# Changing a minibinder for a Kutzneria PH domain

The target is a Pleckstrin Homology (PH) domain-containing protein from Kutzneria.

Target sequence: MRGIHERLLTETLVPELAPGERLELLGQASVSTTSMREQIGIAVATAVLTGGMMAGTVAPSTIYLALTDHRLLLVQPGVTLRRSKVIASIPRRLIMLSGLKRGPLKVRFKLAVDGEPLVINVAFIFAKADGMRFAEALAG

Starting 64-residue binder: ENALERAAREFADLYENMPDPEGNYLMQRAFDIDDDDDPTDEEIIERLLAIFREALRRIRERAQ

Predicted complex (target, then binder):
């Protein structure tokens, strides 16, 4: 993630955290979702993640990812970083990582959410070290 | 380190210094650059060069 983005995004996200919650990682990734059913019960609105689709795979979009000690936040980039908006909050304990692949340009993996018919396909492009840090944290 | 890995590091350095509109363009276009048609390393490098040339063209046009 570019350094000025990290500072501004941190400033935007810290007020959204619960007392005692610590922000551990920030990153910028291309994200697409595959829904296996028409109903998705993620705690925050899913229309942006699914592109309005309830089943199937949507085209990738650029998303900021914020990992705390409790949850993964998906953040829709705004017109400016200060206008970015949390669009999903997924308890870290419900996330199962699979399909980790390191290529020359990007790090890719899949996140399944326990109890949800949803796969989040994540690619860290140009930022392989960030991708590996997220994968390592989410796998273990 | 093979040639694609070196090139990818150099492209990442260029990306880091791009203005936001062109950085976002590059992120979007690079998502599937090595997907689904089994490209050679040389083909991937040429695809990356093409999207970076377009990003630079956009920067030049905006400056005029």
């Amino acid at each position: 993630m570019r350094g000025i983005h990290e500072r501004l995004l941190t400033e935007t996200l810290v007020p959204e955290l619960a007392p005692g919650e610590r922000l551990e990682l920030l990153g910028q990734a291309s994200v697409s979702t595959t829904s296996m059913r028409e109903q998705i019960g993620i705690a925050v609105a899913t229309a942006v993640l699914t592109g309005g689709m309830m089943a199937g795979t949507v085209a990738p979009s650029t998303i900021y990812l914020a990992l705390t000690d409790h949850r993964l936040l998906l953040v829709q980039p705004g017109v400016t970083l200060r206008r970015s908006k949390v669009i999903a909050s997924i308890p870290r304990r419900l996330i199962m990582l699979s399909g980790l692949k390191r290529g020359p340009l990007k790090v890719r993996f899949k996140l399944a959410v326990d109890g949800e018919p949803l796969v989040i396909n994540v690619a860290f492009i140009f930022a392989k070290a960030d991708g590996m840090r997220f994968a390592e944290a989410l796998a273990g | 380190e093979n040639a694609l890995e070196r090139a990818a590091r150099e492209f990442a350095d260029l990306y880091e210094n791009m203005p936001d509109p062109e950085g976002n363009y590059l992120m979007q276009r690079a998502f599937d650059i090595d997907d689904d048609d089994d490209p050679t390393d040389e083909e991937i490098i040429e695809r990356l060069l093409a999207i970076f040339r377009e990003a630079l063209r956009r920067i030049r046009e905006r400056a005029q």

All structures and binding outcomes here are computed predictions, not measurements.

## Variant 1

Q: The binder's Asp34, in helix 2, forms a salt bridge with target Lys106. With glutamate in its place, is predicted binding worse than in the working design, initially the starting binder?

A: No, it is about the same, so Asp34 stays. The longer glutamate trades the bridge for packing along target Pro104 to Lys106 and a hydrogen bond to the Leu105 backbone. The gains may simply offset the losses.

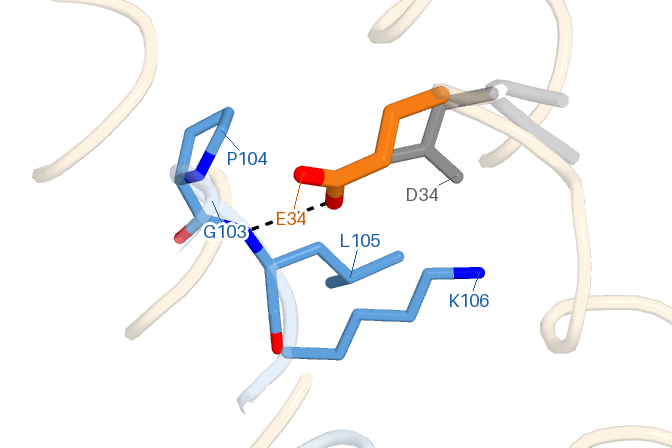
Glutamate (orange) in place of Asp34 (gray), beside target Gly103 to Lys106 (blue). Only one of the repeated predictions is pictured each time, with dashes for its possible hydrogen bonds; some don't hold up in repeat predictions, and the text doesn't count them.

## Variant 2

Q: Binder Glu5 has no lasting contact, Asn24 grazes target Gln28, and Met27 rests on target Gln28, Ala29 and Ile125. Is modelled binding better with glutamine in place of Glu5, aspartate in place of Asn24 and tyrosine in place of Met27?

A: No, about the same, and none is kept. Tyr27 covers more surface and hydrogen-bonds to the target's Gln28 backbone, while Asp24 brushes target Arg2. Extra contact evidently need not help.

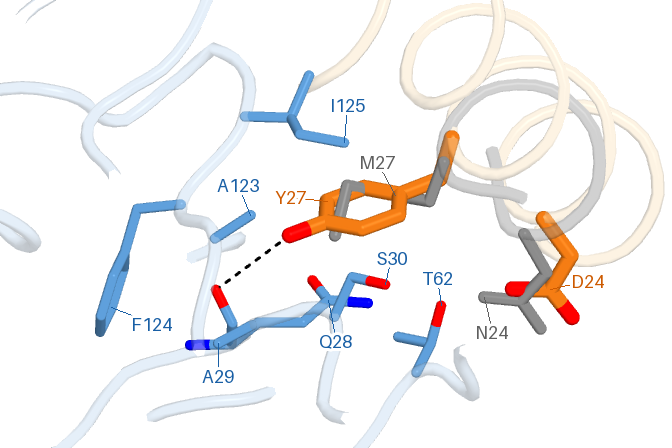
Tyrosine and aspartate in place of Met27 and Asn24, near target Gln28, Thr62 and Ile125.

## Variant 3

Q: Binder Phe52, in helix 3, lies against target Phe126. Should histidine in place of Phe52 be avoided?

A: Yes, predicted binding drops, and Phe52 stays. The complex cannot be modelled reliably. A polar ring probably suits this hydrophobic spot, or the binder's own core, poorly.

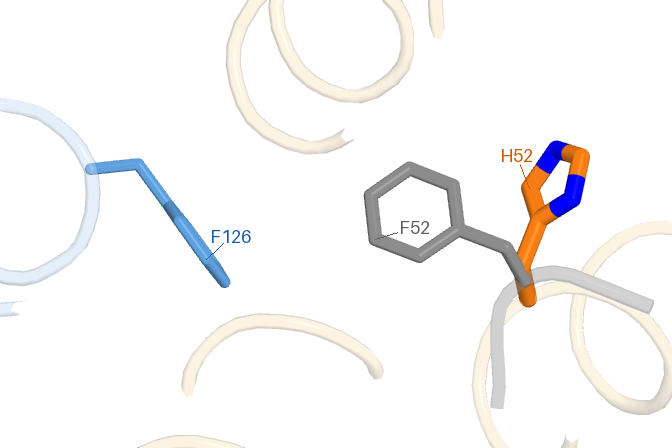
Histidine in place of Phe52, with target Phe126.

## Variant 4

Q: Binder Asn24 skims target Gln28, and Asp34 pairs with target Lys106. Does glutamate in place of both reduce predicted affinity?

A: No, it raises it, and this becomes the working design. Glu34 again lies along target Pro104 to Lys106, while Glu24 makes no lasting contact. Glu34 alone is neutral, which suggests Glu24 or the combination matters, though the contacts do not show how.

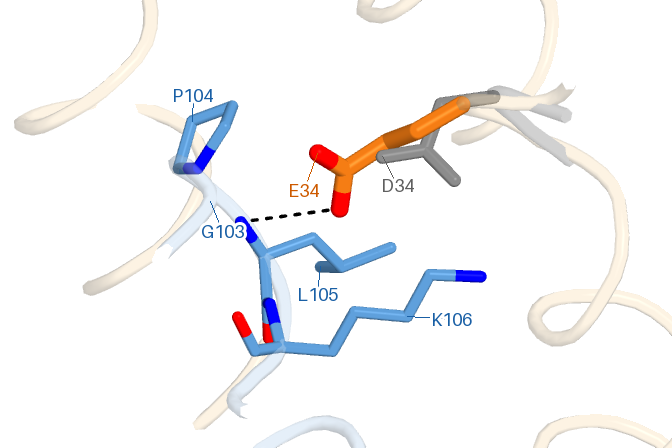
Glutamate in place of Asp34, along target Gly103 to Lys106.

## Variant 5

Q: Binder Glu16 touches target Arg2, and Asp20 bonds to target Arg2 and His5. Binder Phe31 covers target Ser30, Pro60 and Ile125, with a backbone hydrogen bond to Lys106. Briefly: asparagine in place of Glu16, glutamate in place of Asp20, serine in place of Phe31, and binding?

A: Little predicted effect, and none is kept. Asn16 makes a backbone hydrogen bond to target Arg2, Glu20 holds only target His5, and Ser31 retains just the backbone bond. The contacts do not explain why these losses are tolerated.

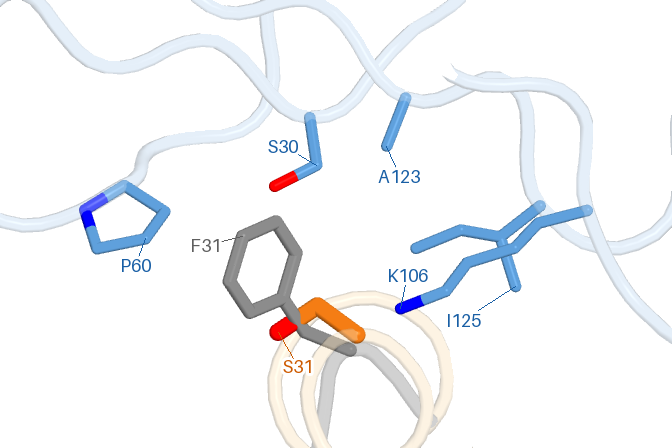
Serine in place of Phe31, near target Ser30, Pro60 and Ile125.

## Variant 6

Q: Binder Met27, in helix 2, sits on the target's strand residues Gln28, Thr62 and Ile125. With arginine in place of Met27, is the variant expected to bind worse?

A: No, far better, and it becomes the working design. Arg27 hydrogen-bonds to target Gln28, binder Glu24 now bonds to target Thr62, and Glu34 reaches target Gly103. A long side chain with a polar tip may suit this partly polar surface.

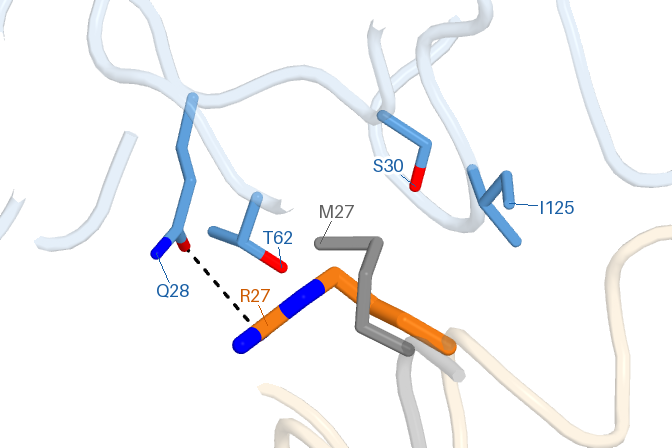
Arginine in place of Met27, near target Gln28, Thr62 and Ile125.

## Variant 7

Q: Binder Phe31 covers target Ser30, Pro60, Ala123 and Ile125, while Glu42 and Leu49 have no lasting contacts. Is predicted binding worse with leucine in place of Phe31, alanine in place of Glu42 and arginine in place of Leu49?

A: No, about the same, and the working design stands. Leu31 still reaches target Pro60 and Ile125 and keeps the backbone bond to Lys106, so a smaller hydrophobic group may suffice. The other two stay off the interface.

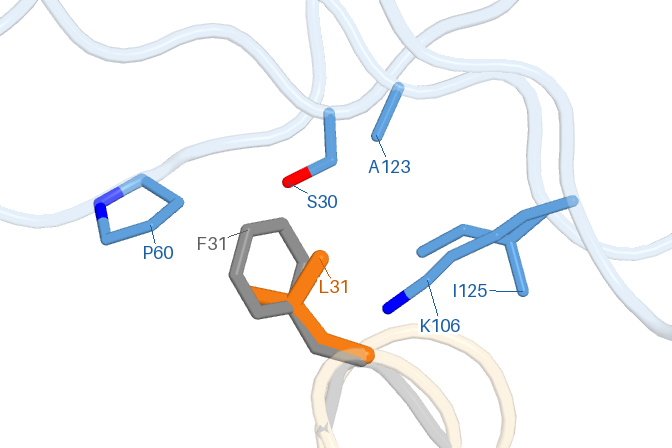
Leucine in place of Phe31, near target Pro60 and Ile125.

## Variant 8

Q: Binder Met18, in a loop, makes a backbone hydrogen bond to target Arg2, and Phe31 covers the patch around target Pro60. Is modelled binding better with leucine in place of Met18 and serine in place of Phe31?

A: No, far worse, and both are discarded. No dependable arrangement emerges. Ser31 is tolerated in variant 5, so Leu18 or the altered background may be responsible.

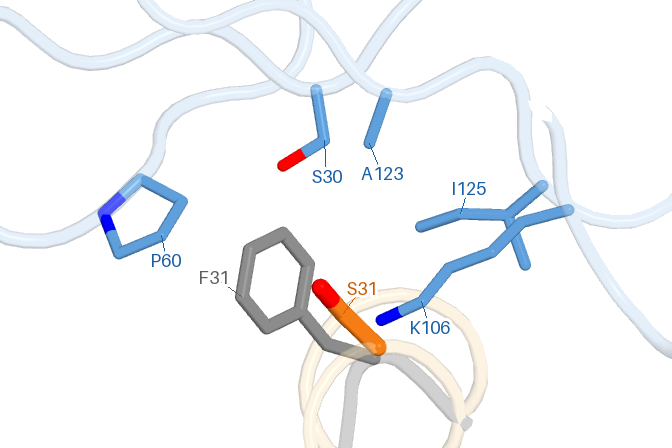
Serine in place of Phe31, with target Pro60, Ala123 and Ile125.

## Variant 9

Q: Binder Tyr15 touches target Phe126, Arg27 bonds to target Gln28, and Ile33 meets target Leu105. Should isoleucine in place of Tyr15, histidine in place of Arg27 and leucine in place of Ile33 together be avoided?

A: Yes, predicted binding drops sharply, and none is kept. The binder's placement becomes uncertain. Shorter side chains at 15 and 27 may fall short of the target, but no change is isolated.

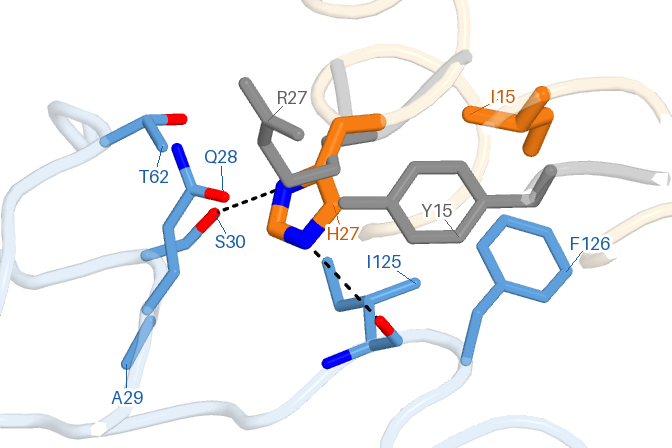
Histidine and isoleucine in place of Arg27 and Tyr15, near target Gln28 and Phe126.

## Variant 10

Q: Binder Pro19, in the loop before helix 2, has no lasting target contact. Does aspartate in place of Pro19 reduce predicted affinity?

A: Yes, greatly, so proline stays. The complex is no longer well defined. Proline's rigidity may position its neighbors, Met18 and Asp20, against target Arg2 and His5.

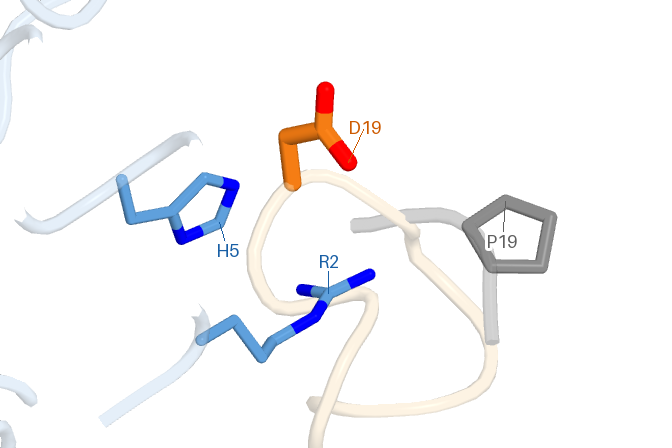
Aspartate in place of Pro19, laid onto the working design's pose near target Arg2 and His5.

## Variant 11

Q: In binder helix 1, Glu10 has no lasting contact, Phe11 grazes target Phe126, and Glu16 makes a backbone hydrogen bond to target Arg2. Briefly: arginine in place of Glu10, valine in place of Phe11, glutamine in place of Glu16, and binding?

A: Predicted binding improves, and all three enter the working design. Val11 and Leu26 now meet target Phe126 as Phe52 lets go, and Gln16 bonds to Phe126's backbone. Binder Tyr15 gains target Arg2 and Gln28, while Arg10 stays clear. A snugger fit around Phe126 is plausible, but no single change earns the credit.

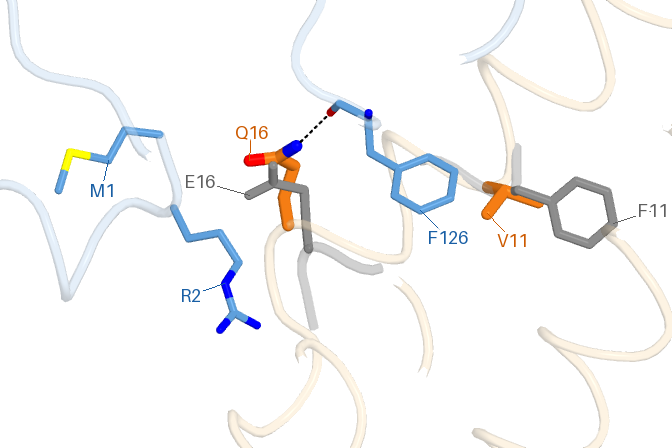
Glutamine and valine in place of Glu16 and Phe11, near target Arg2 and Phe126.

## Variant 12

Q: Binder Arg27 now rests on target Ile125, close to the like-charged target Arg2. With methionine in place of Arg27, is the variant expected to bind worse?

A: Yes, far worse, so arginine stays. Met27 still touches Ile125, but binder Leu26 loses target Phe126, and Phe31's packing and Glu34's salt bridge with target Lys106 disappear. Arginine seems to support the wider interface, since its earlier bond to target Gln28 is already absent from the working design.

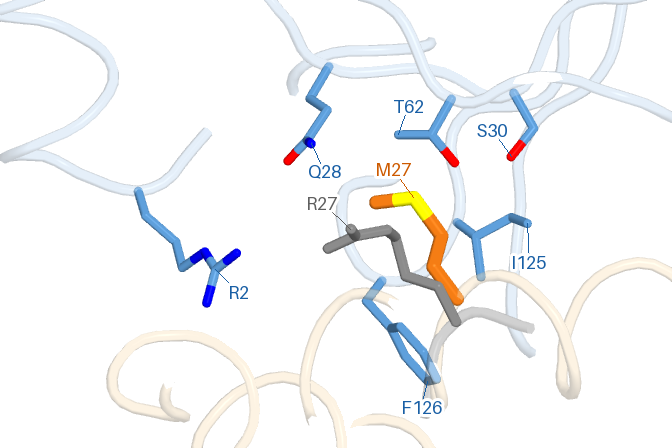
Methionine in place of Arg27, near target Arg2, Gln28 and Ile125.

## Variant 13

Q: Binder Ala7, in helix 1, has no lasting target contact. Is predicted binding worse with tyrosine in place of Ala7?

A: Yes, worse, and alanine stays. Tyr7 finds no partner either. Binder Phe52 regains target Phe126, but Val11 loses it, and Tyr15 loses target Arg2 and Gln28. The bulky ring may shift helix 1.

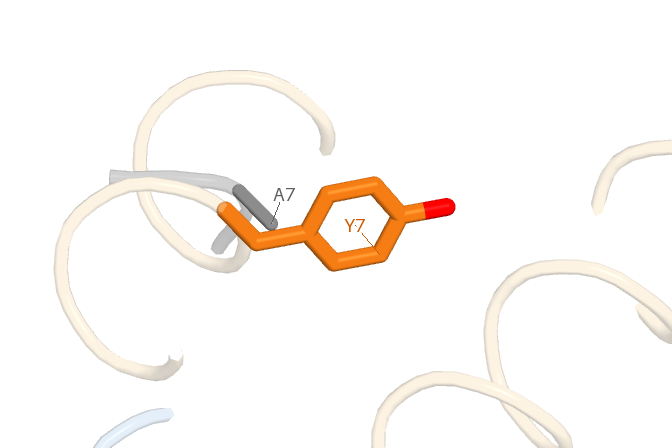
Tyrosine in place of Ala7, with no target residue close enough to draw.

## Variant 14

Q: Binder Ala12 lies against target Phe126, and Met18 makes a backbone bond to target Arg2. Is modelled binding better with isoleucine in place of Ala12 and leucine in place of Met18?

A: No, far worse, and neither is kept. The binder has no reliable placement. Isoleucine may crowd Phe126, although Leu18, shared with variant 8, is also suspect.

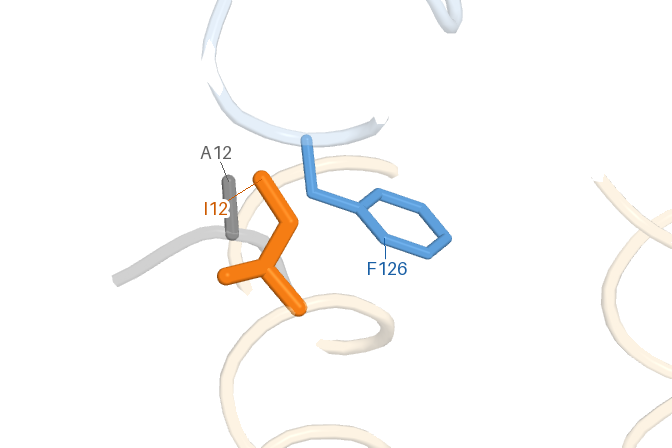
Isoleucine in place of Ala12, beside target Phe126.

## Variant 15

Q: Binder Val11 touches target Phe126, Phe31 covers the target's Pro60 patch, and Glu34 forms a salt bridge with target Lys106. Should threonine in place of Val11, aspartate in place of Phe31 and asparagine in place of Glu34 together be avoided?

A: Yes, predicted binding drops steeply, and all are discarded. Asp31 takes over the bridge from the now uncharged position 34 but leaves the patch bare. Thr11 loses its contact, and binder Tyr15 and Asp20 lose hydrogen bonds. The new bridge apparently cannot offset all this.

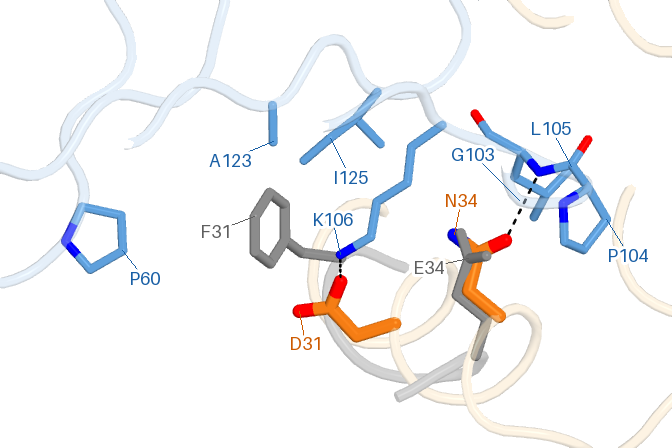
Asparagine and aspartate in place of Glu34 and Phe31, near target Pro60 and Lys106.

## Variant 16

Q: Binder Gln16 bonds to the target's Phe126 backbone, Tyr25 has no lasting contact, and Phe31 covers the target's Pro60 patch. Do asparagine in place of Gln16, aspartate in place of Tyr25 and serine in place of Phe31 reduce predicted affinity?

A: Yes, greatly, and none is kept. The modelled complex is unreliable. Losing two aromatic rings could weaken both fold and interface, and asparagine has less reach than glutamine.

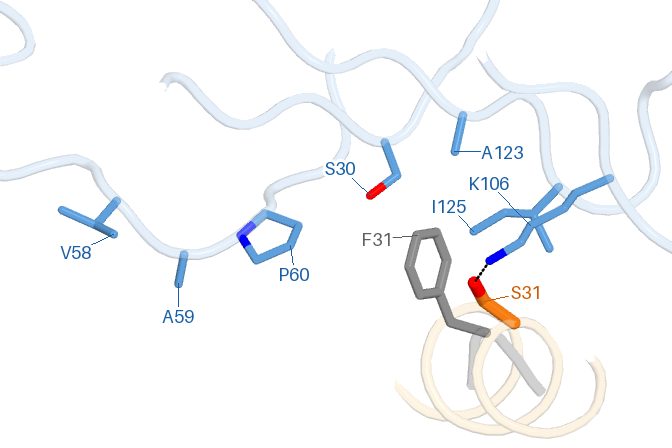
Serine in place of Phe31, near target Ser30, Pro60 and Lys106.

## Variant 17

Q: Binder Tyr25 lies off the interface, while Phe31 meets target Ser30, Pro60, Lys106 and Ala123. Briefly: aspartate in place of Tyr25, serine in place of Phe31, and binding?

A: The pair severely impairs predicted binding and is discarded. Placement is again uncertain, so the drop does not require Asn16. Aspartate, a poor helix former, may unsettle helix 2, but its effect cannot be separated from Ser31's.

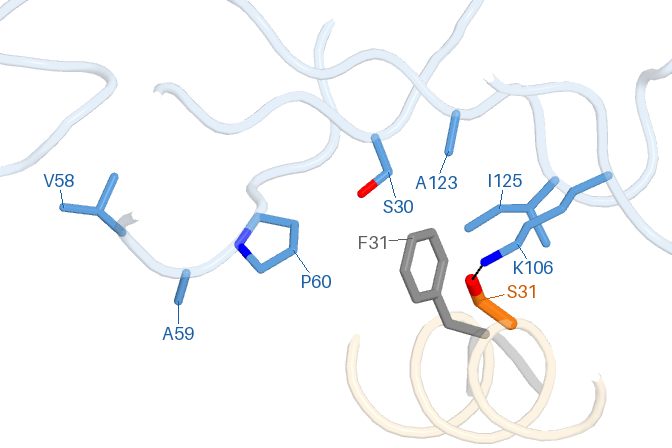
Serine in place of Phe31, facing target Pro60, Lys106 and Ala123.

## Variant 18

Q: Binder Tyr15 contacts target Arg2, Gln28 and Phe126, Arg27 rests on target Ile125, and Leu48 meets target Phe126. With tryptophan in place of Tyr15 and tyrosine in place of both Arg27 and Leu48, is the variant expected to bind worse?

A: Yes, far worse, and the working design stands. No trustworthy complex emerges. The added rings may overcrowd the area around Phe126, and losing Arg27 is already costly in variant 12.

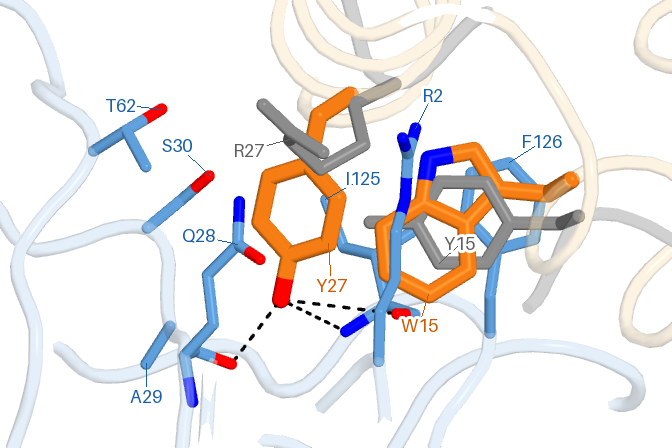
Tyrosine and tryptophan in place of Arg27 and Tyr15, near target Gln28, Ile125 and Phe126.

## Variant 19

Q: Binder Leu26 touches target Phe126, Ile33 meets target Leu105, and Asp35 forms salt bridges with target Lys106 and Arg108. Is predicted binding worse with tryptophan in place of Leu26, phenylalanine in place of Ile33 and asparagine in place of Asp35?

A: Yes, far worse, and none is kept. The binding arrangement is unresolved. Crowding, the lost negative charge, or both could be responsible.

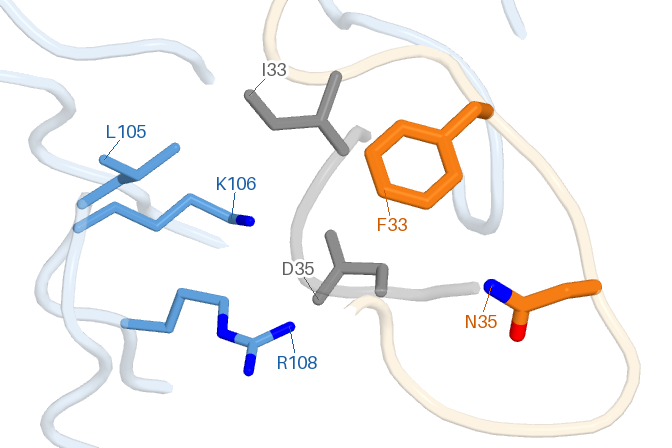
Asparagine and phenylalanine in place of Asp35 and Ile33, laid onto the working design's pose near target Leu105, Lys106 and Arg108.

## The final design

Variant 11 is the best overall, carrying Arg10, Val11, Gln16, Glu24, Arg27 and Glu34. It is predicted to bind far better than the starting binder, with a confidently modelled interface.

Final sequence: ENALERAARRVADLYQNMPDPEGEYLRQRAFDIEDDDDPTDEEIIERLLAIFREALRRIRERAQ

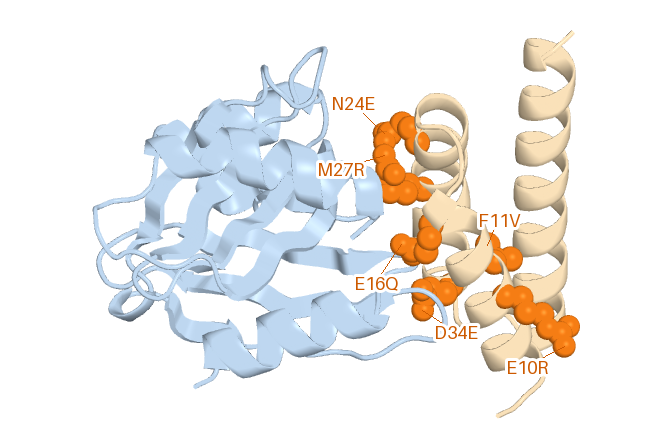
The final complex, with the target pale blue, the binder pale orange and side chains that differ from the start as orange spheres.

## What this target wants

The predictions favor surrounding target Phe126 with small or medium hydrophobic side chains: binder Val11, Ala12, Leu26, Ala30 and Leu48, joined by Tyr15 and a hydrogen bond from Gln16. Arginine at binder position 27, over target Ile125, is the best-supported single choice.

They also favor acids facing the target's basic residues: binder Asp20 at Arg2, Glu34 at Lys106, and Asp35 at Lys106 and Arg108. Binder Glu24 bonds to target Thr62, while Leu4 and Ile33 cover target Pro104 and Leu105. Phenylalanine, or possibly leucine, suits binder position 31, where serine is tolerated in only one combination.

The predictions argue against methionine at binder position 27, tyrosine at 7, aspartate at 19 and histidine at 52, showing that even residues without target contacts can matter. Leucine at 18, aspartate at 25 and extra bulk around target Phe126 also look risky, though they are tested only alongside other changes.